# Fitting a nanobody to a single-strand DNA-binding protein

The starting design is a nanobody resting against a helix and neighbouring loops and strands of a single-strand DNA-binding protein from Streptosporangiaceae. All structures and binding effects described here are computed, not measured.

Target sequence: MDRNEVVLVGRLSAVPEQRSMPSGDTLTTWKVIVKRRPGPGRSRRPCDIVPCVTFDPEVADALAAIEARTMIEMTGSLRSRIFGPNGAKVWRYEVEAKTVAPVEPSLSEPSPEPTEPAEPSAPRSVSDLAGVA

Starting nanobody: QVQLVETGGGLVQAGGSLRLSCVASGGTSSIVAMGWFRQAPGKERDFVAGIVWRNGKAYYQDSVKGRFTISRDNAKNTVYLQMNSLKPEDTAVYYCKAAARRSPDSPQLYEVWGRGTLVTVSS

Structure prediction before any mutation:
């Protein structure tokens, strides 16, 4: 049986964004900031910024009740998405959330700044997401 | 535009109780969630509790679970924070927050903050 499970504990970076989809569903997107362990070798960022999505209104409602910088635990699945115009498609990966809840900050050291670095060219077309289901 | 007014702060002895109120006005049908945050001297503002407006689902920071209860009165557009078993560590300015839609048909949210109410817990 196939298995695709992700658990993240980290800080909610910003107010989630919401978009109406052609299907009538609402897509909610946010980011979770997860600290990295120090490691040998190459220079590394102190944290990962993990893009997350949901179509579940209960998850979206939970996020609206929880502000940025709040430590959260979330569960979900790793999803791939394809963006961009024909001939220039780009693969992106994101976590589709199943559950989200606030957790005690004592699980981690003080988090980095809540502001995400700007990502070049975020996905622009909500219609590209209609094929995800 | 949604506007928020907090009341109920004050001085209380450790072990005591206090109830905060936050009344929302202006565009209140657009509210999706409301909550409480606090900022102690020298610390960052911290999440305390939140409530989803439509169904009343509540979320709590672990440090206040079992002591604080968030609730709502939809008819009065009011959210409450009942604070029991208060500790000196709970001393802070408590802020009300609302997450609201920019228009009835828009999925986009914005946040509104109250001015805050001071809670002081003496030992």
């Amino acid at each position: 049986m196939d298995r695709n499970e992700v658990v993240l504990v980290g800080r909610l970076s910003a107010v989630p964004e919401q978009r109406s989809m052609p299907s009538g569903d609402t897509l909610t997107t946010w980011k979770v900031i997860v600290k990295r362990r120090p490691g040998p070798g190459r220079s590394r960022r102190p944290c990962d910024i993990v893009p997350c999505v949901t179509f579940d209104p209960e998850v979206a409602d939970a996020l609206a009740a929880i502000e940025a910088r709040t430590m959260i635990e979330m569960t979900g699945s790793l999803r791939s998405r394809i963006f961009g115009p024909n001939g220039a498609k780009v693969w992106r990966y994101e976590v589709e959330a199943k559950t989200v809840a606030p957790v005690e900050p004592s699980l981690s050291e003080p988090s980095p700044e809540p502001t995400e670095p700007a990502e070049p060219s975020a996905p622009r077309s909500v219609s590209d997401l209609a094929g995800v289901a | 535009q949604v506007q928020l007014v907090e009341t109920g702060g004050g001085l209380v002895q450790a072990g005591g109780s206090l109830r905060l109120s936050c009344v929302a006005s202006g565009g209140t049908s657009s509210i999706v969630a409301m909550g409480w945050f606090r900022q102690a001297p020298g610390k960052e503002r911290d999440f305390v509790a939140g409530i989803v407006w439509r169904n009343g689902k509540a979320y709590y920071q672990d440090s206040v679970k079992g002591r604080f209860t968030i609730s709502r009165d939809n008819a009065k557009n009011t959210v409450y924070l009942q604070m029991n078993s208060l500790k000196p560590e709970d001393t802070a300015v408590y802020y009300c927050k609302a997450a609201a839609r920019r228009s009835p048909d828009s999925p986009q949210l914005y946040e509104v903050w109250g001015r805050g109410t001071l809670v002081t817990v003496s030992s």

Numbering is sequential along each chain, following no antibody scheme, and residues are the nanobody's unless marked as the target's.

A33 in CDR1 and V52 and Y59 in CDR2 cover the target helix from D61 to A65. Framework residues F37, R45 and W113 surround target E67, with K97 and E111 of CDR3 close by. CDR3 also reaches the strand carrying target Q18.

## Trial 1: G50S + I51M + Y59H

In CDR2, G50 and I51 graze target A65, while Y59 lies against target A62, A65 and P102. Predicted affinity falls sharply, and no reliable pose emerges. The smaller histidine may cover this nonpolar patch poorly, but the three effects cannot be separated.

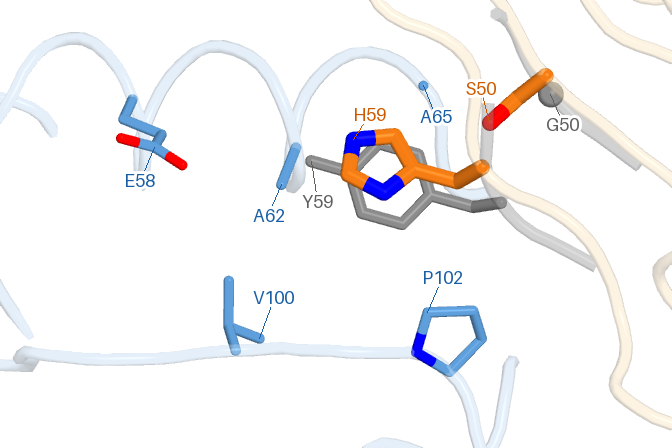
Y59H and G50S near target A62, A65 and P102, with old side chains gray, new ones orange and target residues blue. In every panel, a dashed line is a polar contact in that particular model; a bond that most other predictions lack is treated as absent in the text.

## Trial 2: K97L

K97 hydrogen-bonds to the backbone of target A64 and leans on target E67. With leucine, predicted affinity falls steeply, and the nanobody's placement becomes uncertain. The likely reason is that leucine offers neither a side-chain hydrogen-bond donor nor a positive charge beside the glutamate.

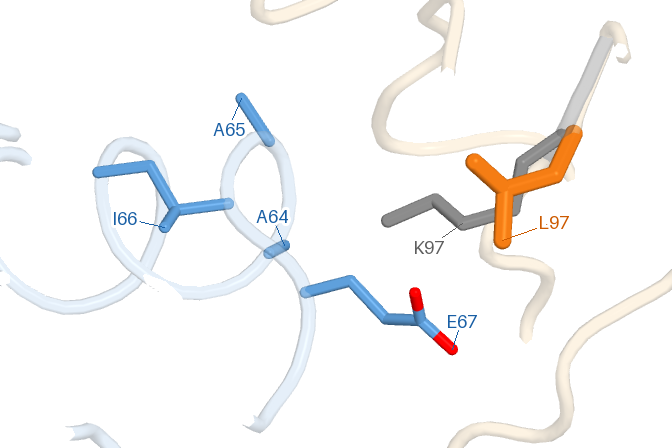
K97L overlaid on the baseline pose, beside target A64 to E67.

## Trial 3: R101P

R101 in CDR3 hydrogen-bonds to target Q18. Predicted affinity rises, and R101P enters the baseline.

Proline makes no lasting target contact, but other loop residues gain some: P107 meets target T26, Q108 hydrogen-bonds to the backbone of target P16, and L109 settles against target Q18. Because proline restricts the backbone, it may favor a loop shape that fits this surface.

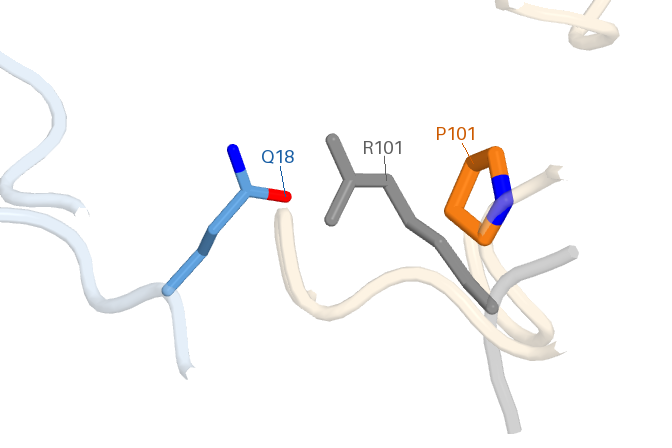
R101P shown with target Q18.

## Trial 4: V52R + K97N + P107G

V52 touches target D61, K97 bonds to the backbone of target A64, and P107 covers target Q18, R19 and T26. Predicted affinity falls far below the baseline, with no dependable pose. Asparagine may be too short to replace lysine, and glycine may loosen CDR3, though no substitution is tested alone.

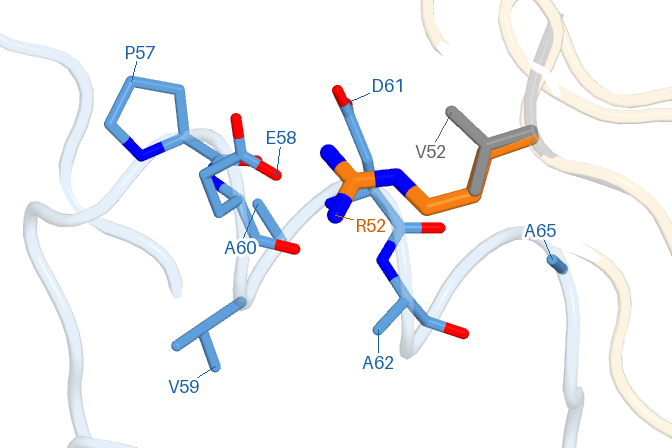
V52R overlaid on the baseline pose, near target E58, D61 and A62.

## Trial 5: L109P

L109 in CDR3 rests against target Q18. The substitution brings a large fall in predicted affinity, and the complex is poorly defined. Proline removes both leucine's projecting side chain and the backbone NH, so it probably disturbs the fit against the target strand.

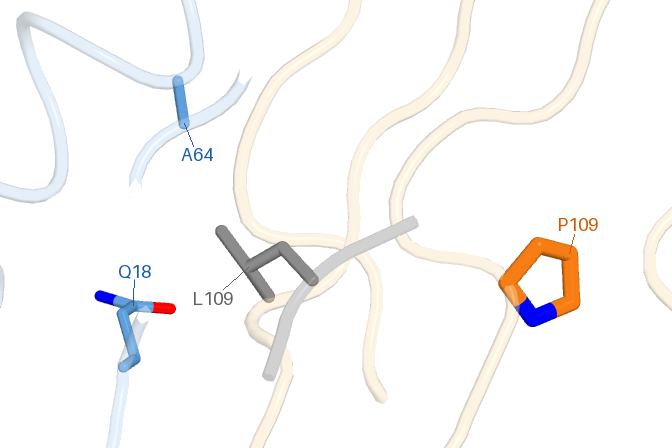
L109P overlaid on the baseline pose, with target Q18 and A64.

## Trial 6: V52N + R54N + A99W

In CDR2, V52 touches target D61 and R54 forms a salt bridge with it, while A99 in CDR3 brushes target A64. Predicted affinity falls heavily, leaving the new contacts unresolved. Tryptophan may be too bulky beside the helix, although the CDR2 substitutions could also contribute.

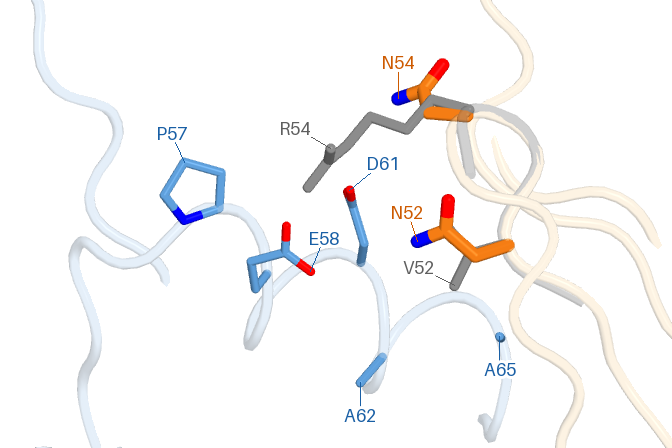
V52N and R54N overlaid on the baseline pose, near target E58 and D61.

## Trial 7: R102I + Q108E + E111Y

In CDR3, R102 has no stable target partner, and Q108 hydrogen-bonds to the backbone of target P16 and Q18. E111 touches target V15 and the similarly charged target E67. Predicted affinity falls.

Y111 keeps both neighbours, but E108 only skims target Q18, and I102 stays free of the target. Glutamate's side chain cannot donate hydrogen bonds as glutamine's does, which plausibly accounts for the loss.

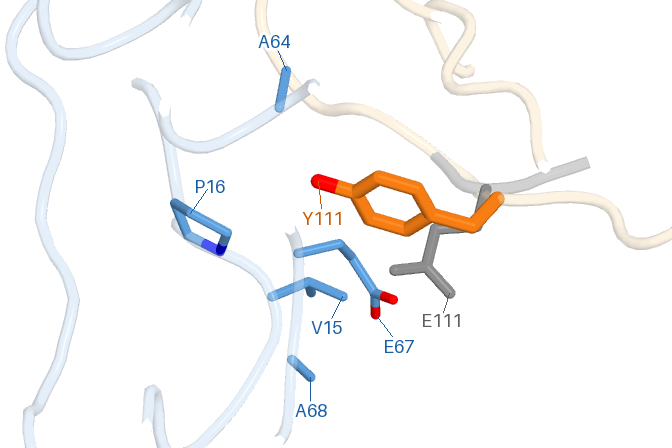
E111Y beside target V15 and E67.

## Trial 8: R54F + L109Q

R54 pairs with target D61, and L109 lies on target Q18. Predicted affinity falls sharply, and no convincing arrangement is found. The pair removes a positive charge and makes a nonpolar contact residue polar, and either change could matter.

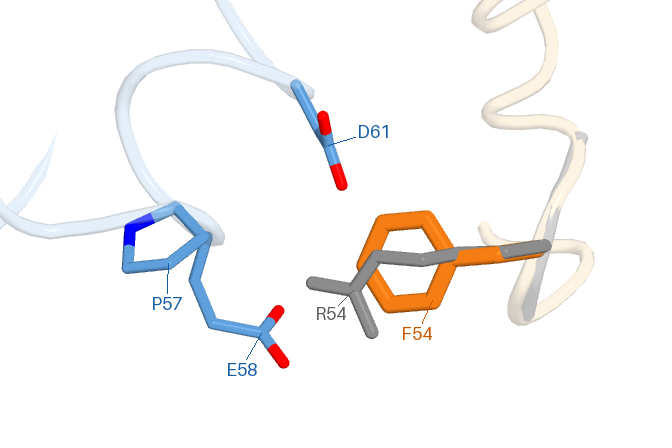
R54F overlaid on the baseline pose, near target P57, E58 and D61.

## Trial 9: R54K + K97N + L109P

The original residues contact target D61, A64 and Q18, respectively. A steep fall in predicted affinity follows, without a trustworthy pose. L109P is damaging alone and may be explanation enough, so little is learned about the other two substitutions.

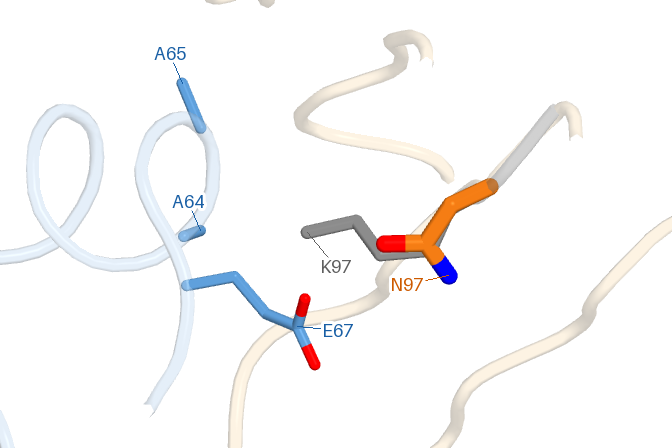
K97N overlaid on the baseline pose, beside target A64, A65 and E67.

## Trial 10: V52L + R54N + K97R

V52 and R54 both engage target D61, while K97 spans target A64 and E67. Predicted affinity is about unchanged, and the baseline stays.

The pose shifts. L52 still touches target D61, N54 loses the salt bridge, and R97 hydrogen-bonds to the backbone of target A64 and I66. Elsewhere, E44 gains a salt bridge with target R11, while Y59 leaves target P102. Gains may offset losses, and arginine appears able to fill lysine's role.

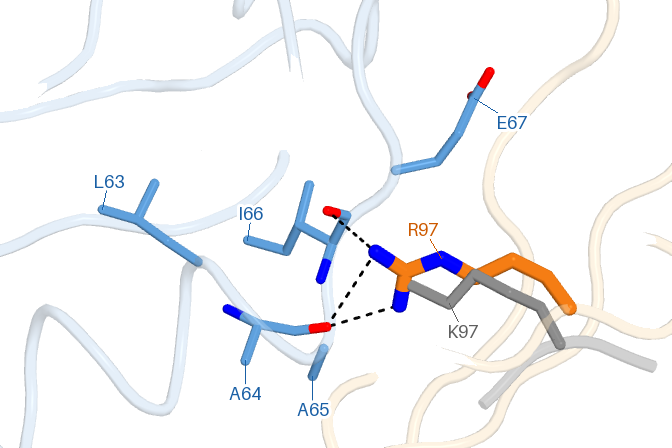
K97R beside target A64, I66 and E67.

## Trial 11: K97T + L109R

K97 bonds to the target helix at A64, and L109 meets the target strand at Q18. Predicted affinity falls by a wide margin, and the contacts cannot be assigned. Threonine lacks lysine's reach and charge, a likely cost, while the effect of R109 remains unclear.

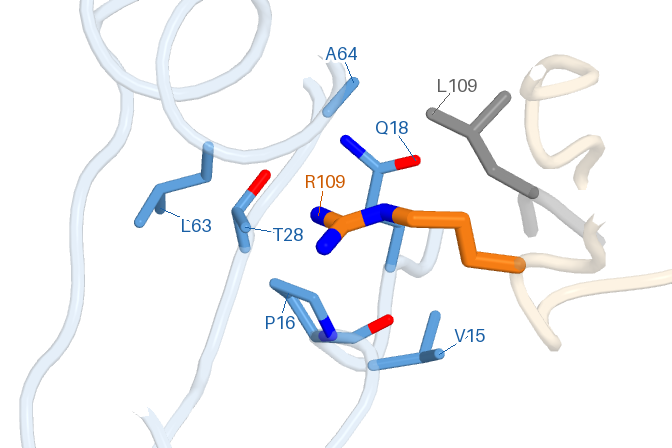
L109R overlaid on the baseline pose, near target V15, Q18 and A64.

## Trial 12: R102I + E111R

R102 makes no persistent target contact, while E111 sits against target V15 and E67. Predicted affinity rises, and both substitutions join the baseline.

R111 keeps those contacts and adds a salt bridge with target E67, whereas I102 remains unengaged. Turning repulsion into attraction is the likeliest explanation, although a contribution from R102I cannot be excluded.

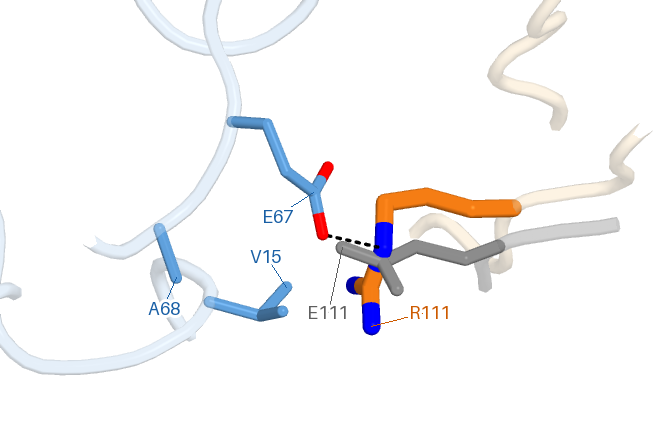
E111R beside target V15, E67 and A68.

## Trial 13: G50S + A58T + Y110E

G50 grazes target A65, while A58 in CDR2 and Y110 in CDR3 have no regular target partners. Predicted affinity holds roughly level, so none of these is kept.

S50 nestles against target A65 and hydrogen-bonds to its backbone. Packing improves at Y59 and A99 but is lost between F47 and target T70 and between R111 and target E67, so the changes may cancel.

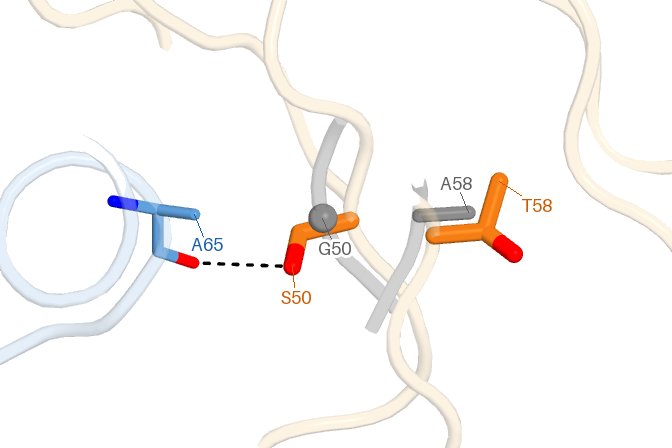
G50S and A58T shown with target A65.

## Trial 14: Y59E + Q108E + L109Y

Y59 covers target A62 and P102, and Q108 bonds to the backbone of target P16 and Q18. L109 touches target Q18 and hydrogen-bonds to it through its own backbone. Predicted affinity falls greatly, with no settled pose. Glutamate probably suits neither the nonpolar patch nor the backbone contacts, though tyrosine's bulk may also count.

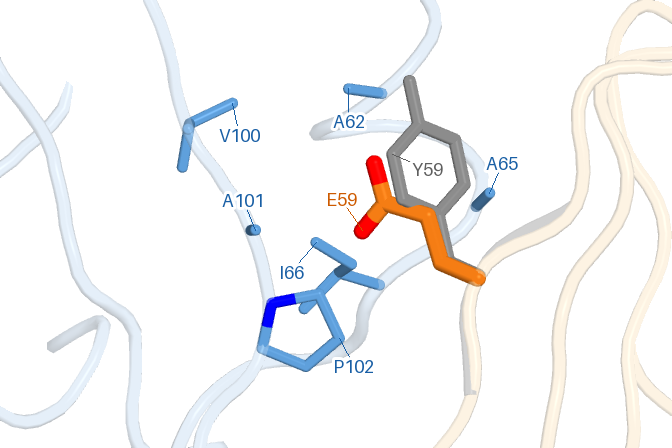
Y59E overlaid on the baseline pose, near target A62, A65 and P102.

## Trial 15: S30G + G50S + Y110E

S30 in CDR1 and Y110 lack steady target contacts, and G50 just reaches target A65. Predicted affinity rises, and all three enter the baseline.

S50 again bonds to the backbone of target A65. The pose shifts: P107 gains target S20, F47 leaves target T70 and P102, and Y59 leaves target A62. This design differs from that of trial 13 only at positions 30 and 58, neither a steady contact, so the contacts do not readily explain its advantage.

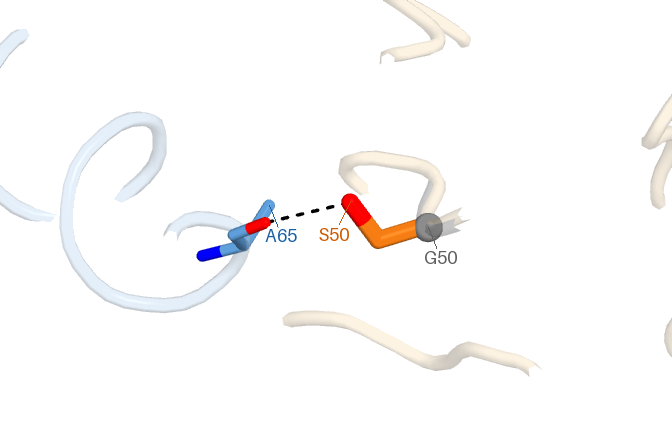
G50S beside target A65, with the previous nanobody overlaid on the new pose.

## The final design

The best design, from trial 15, carries S30G + G50S + R101P + R102I + Y110E + E111R. Its predicted affinity is far above that of the start, and its interface is modelled with moderate confidence.

Final sequence: QVQLVETGGGLVQAGGSLRLSCVASGGTSGIVAMGWFRQAPGKERDFVASIVWRNGKAYYQDSVKGRFTISRDNAKNTVYLQMNSLKPEDTAVYYCKAAAPISPDSPQLERVWGRGTLVTVSS

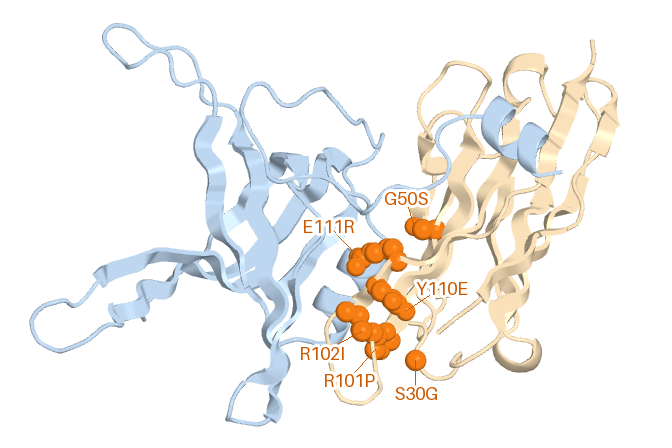
The final complex, with the target pale blue, the nanobody pale orange and substituted side chains as orange spheres.

## What this target wants

Near target E67, the predictions favor long, positive side chains at 97 and 111, alongside the aromatic F37 and F47. In the final pose, K97 makes the salt bridge while R111 rests on target V15.

Along the target helix, they favor compact nonpolar residues at 32, 33 and 52, with Y59 spanning target A65 and P102. Serine fits at 50, although its hydrogen bond does not ensure a gain. R54 pairs with target D61, but that bridge appears dispensable when other contacts compensate.

Around target Q18, they favor P107 and L109 for packing and a hydrogen-bond donor at 108, probably positioned by proline at 101.

The clearest substitutions to avoid are K97L and L109P, each of which alone sharply lowers predicted affinity. Short neutral residues at 97 and glutamate at 59 or 108 also look unfavorable, though they appear only in combinations.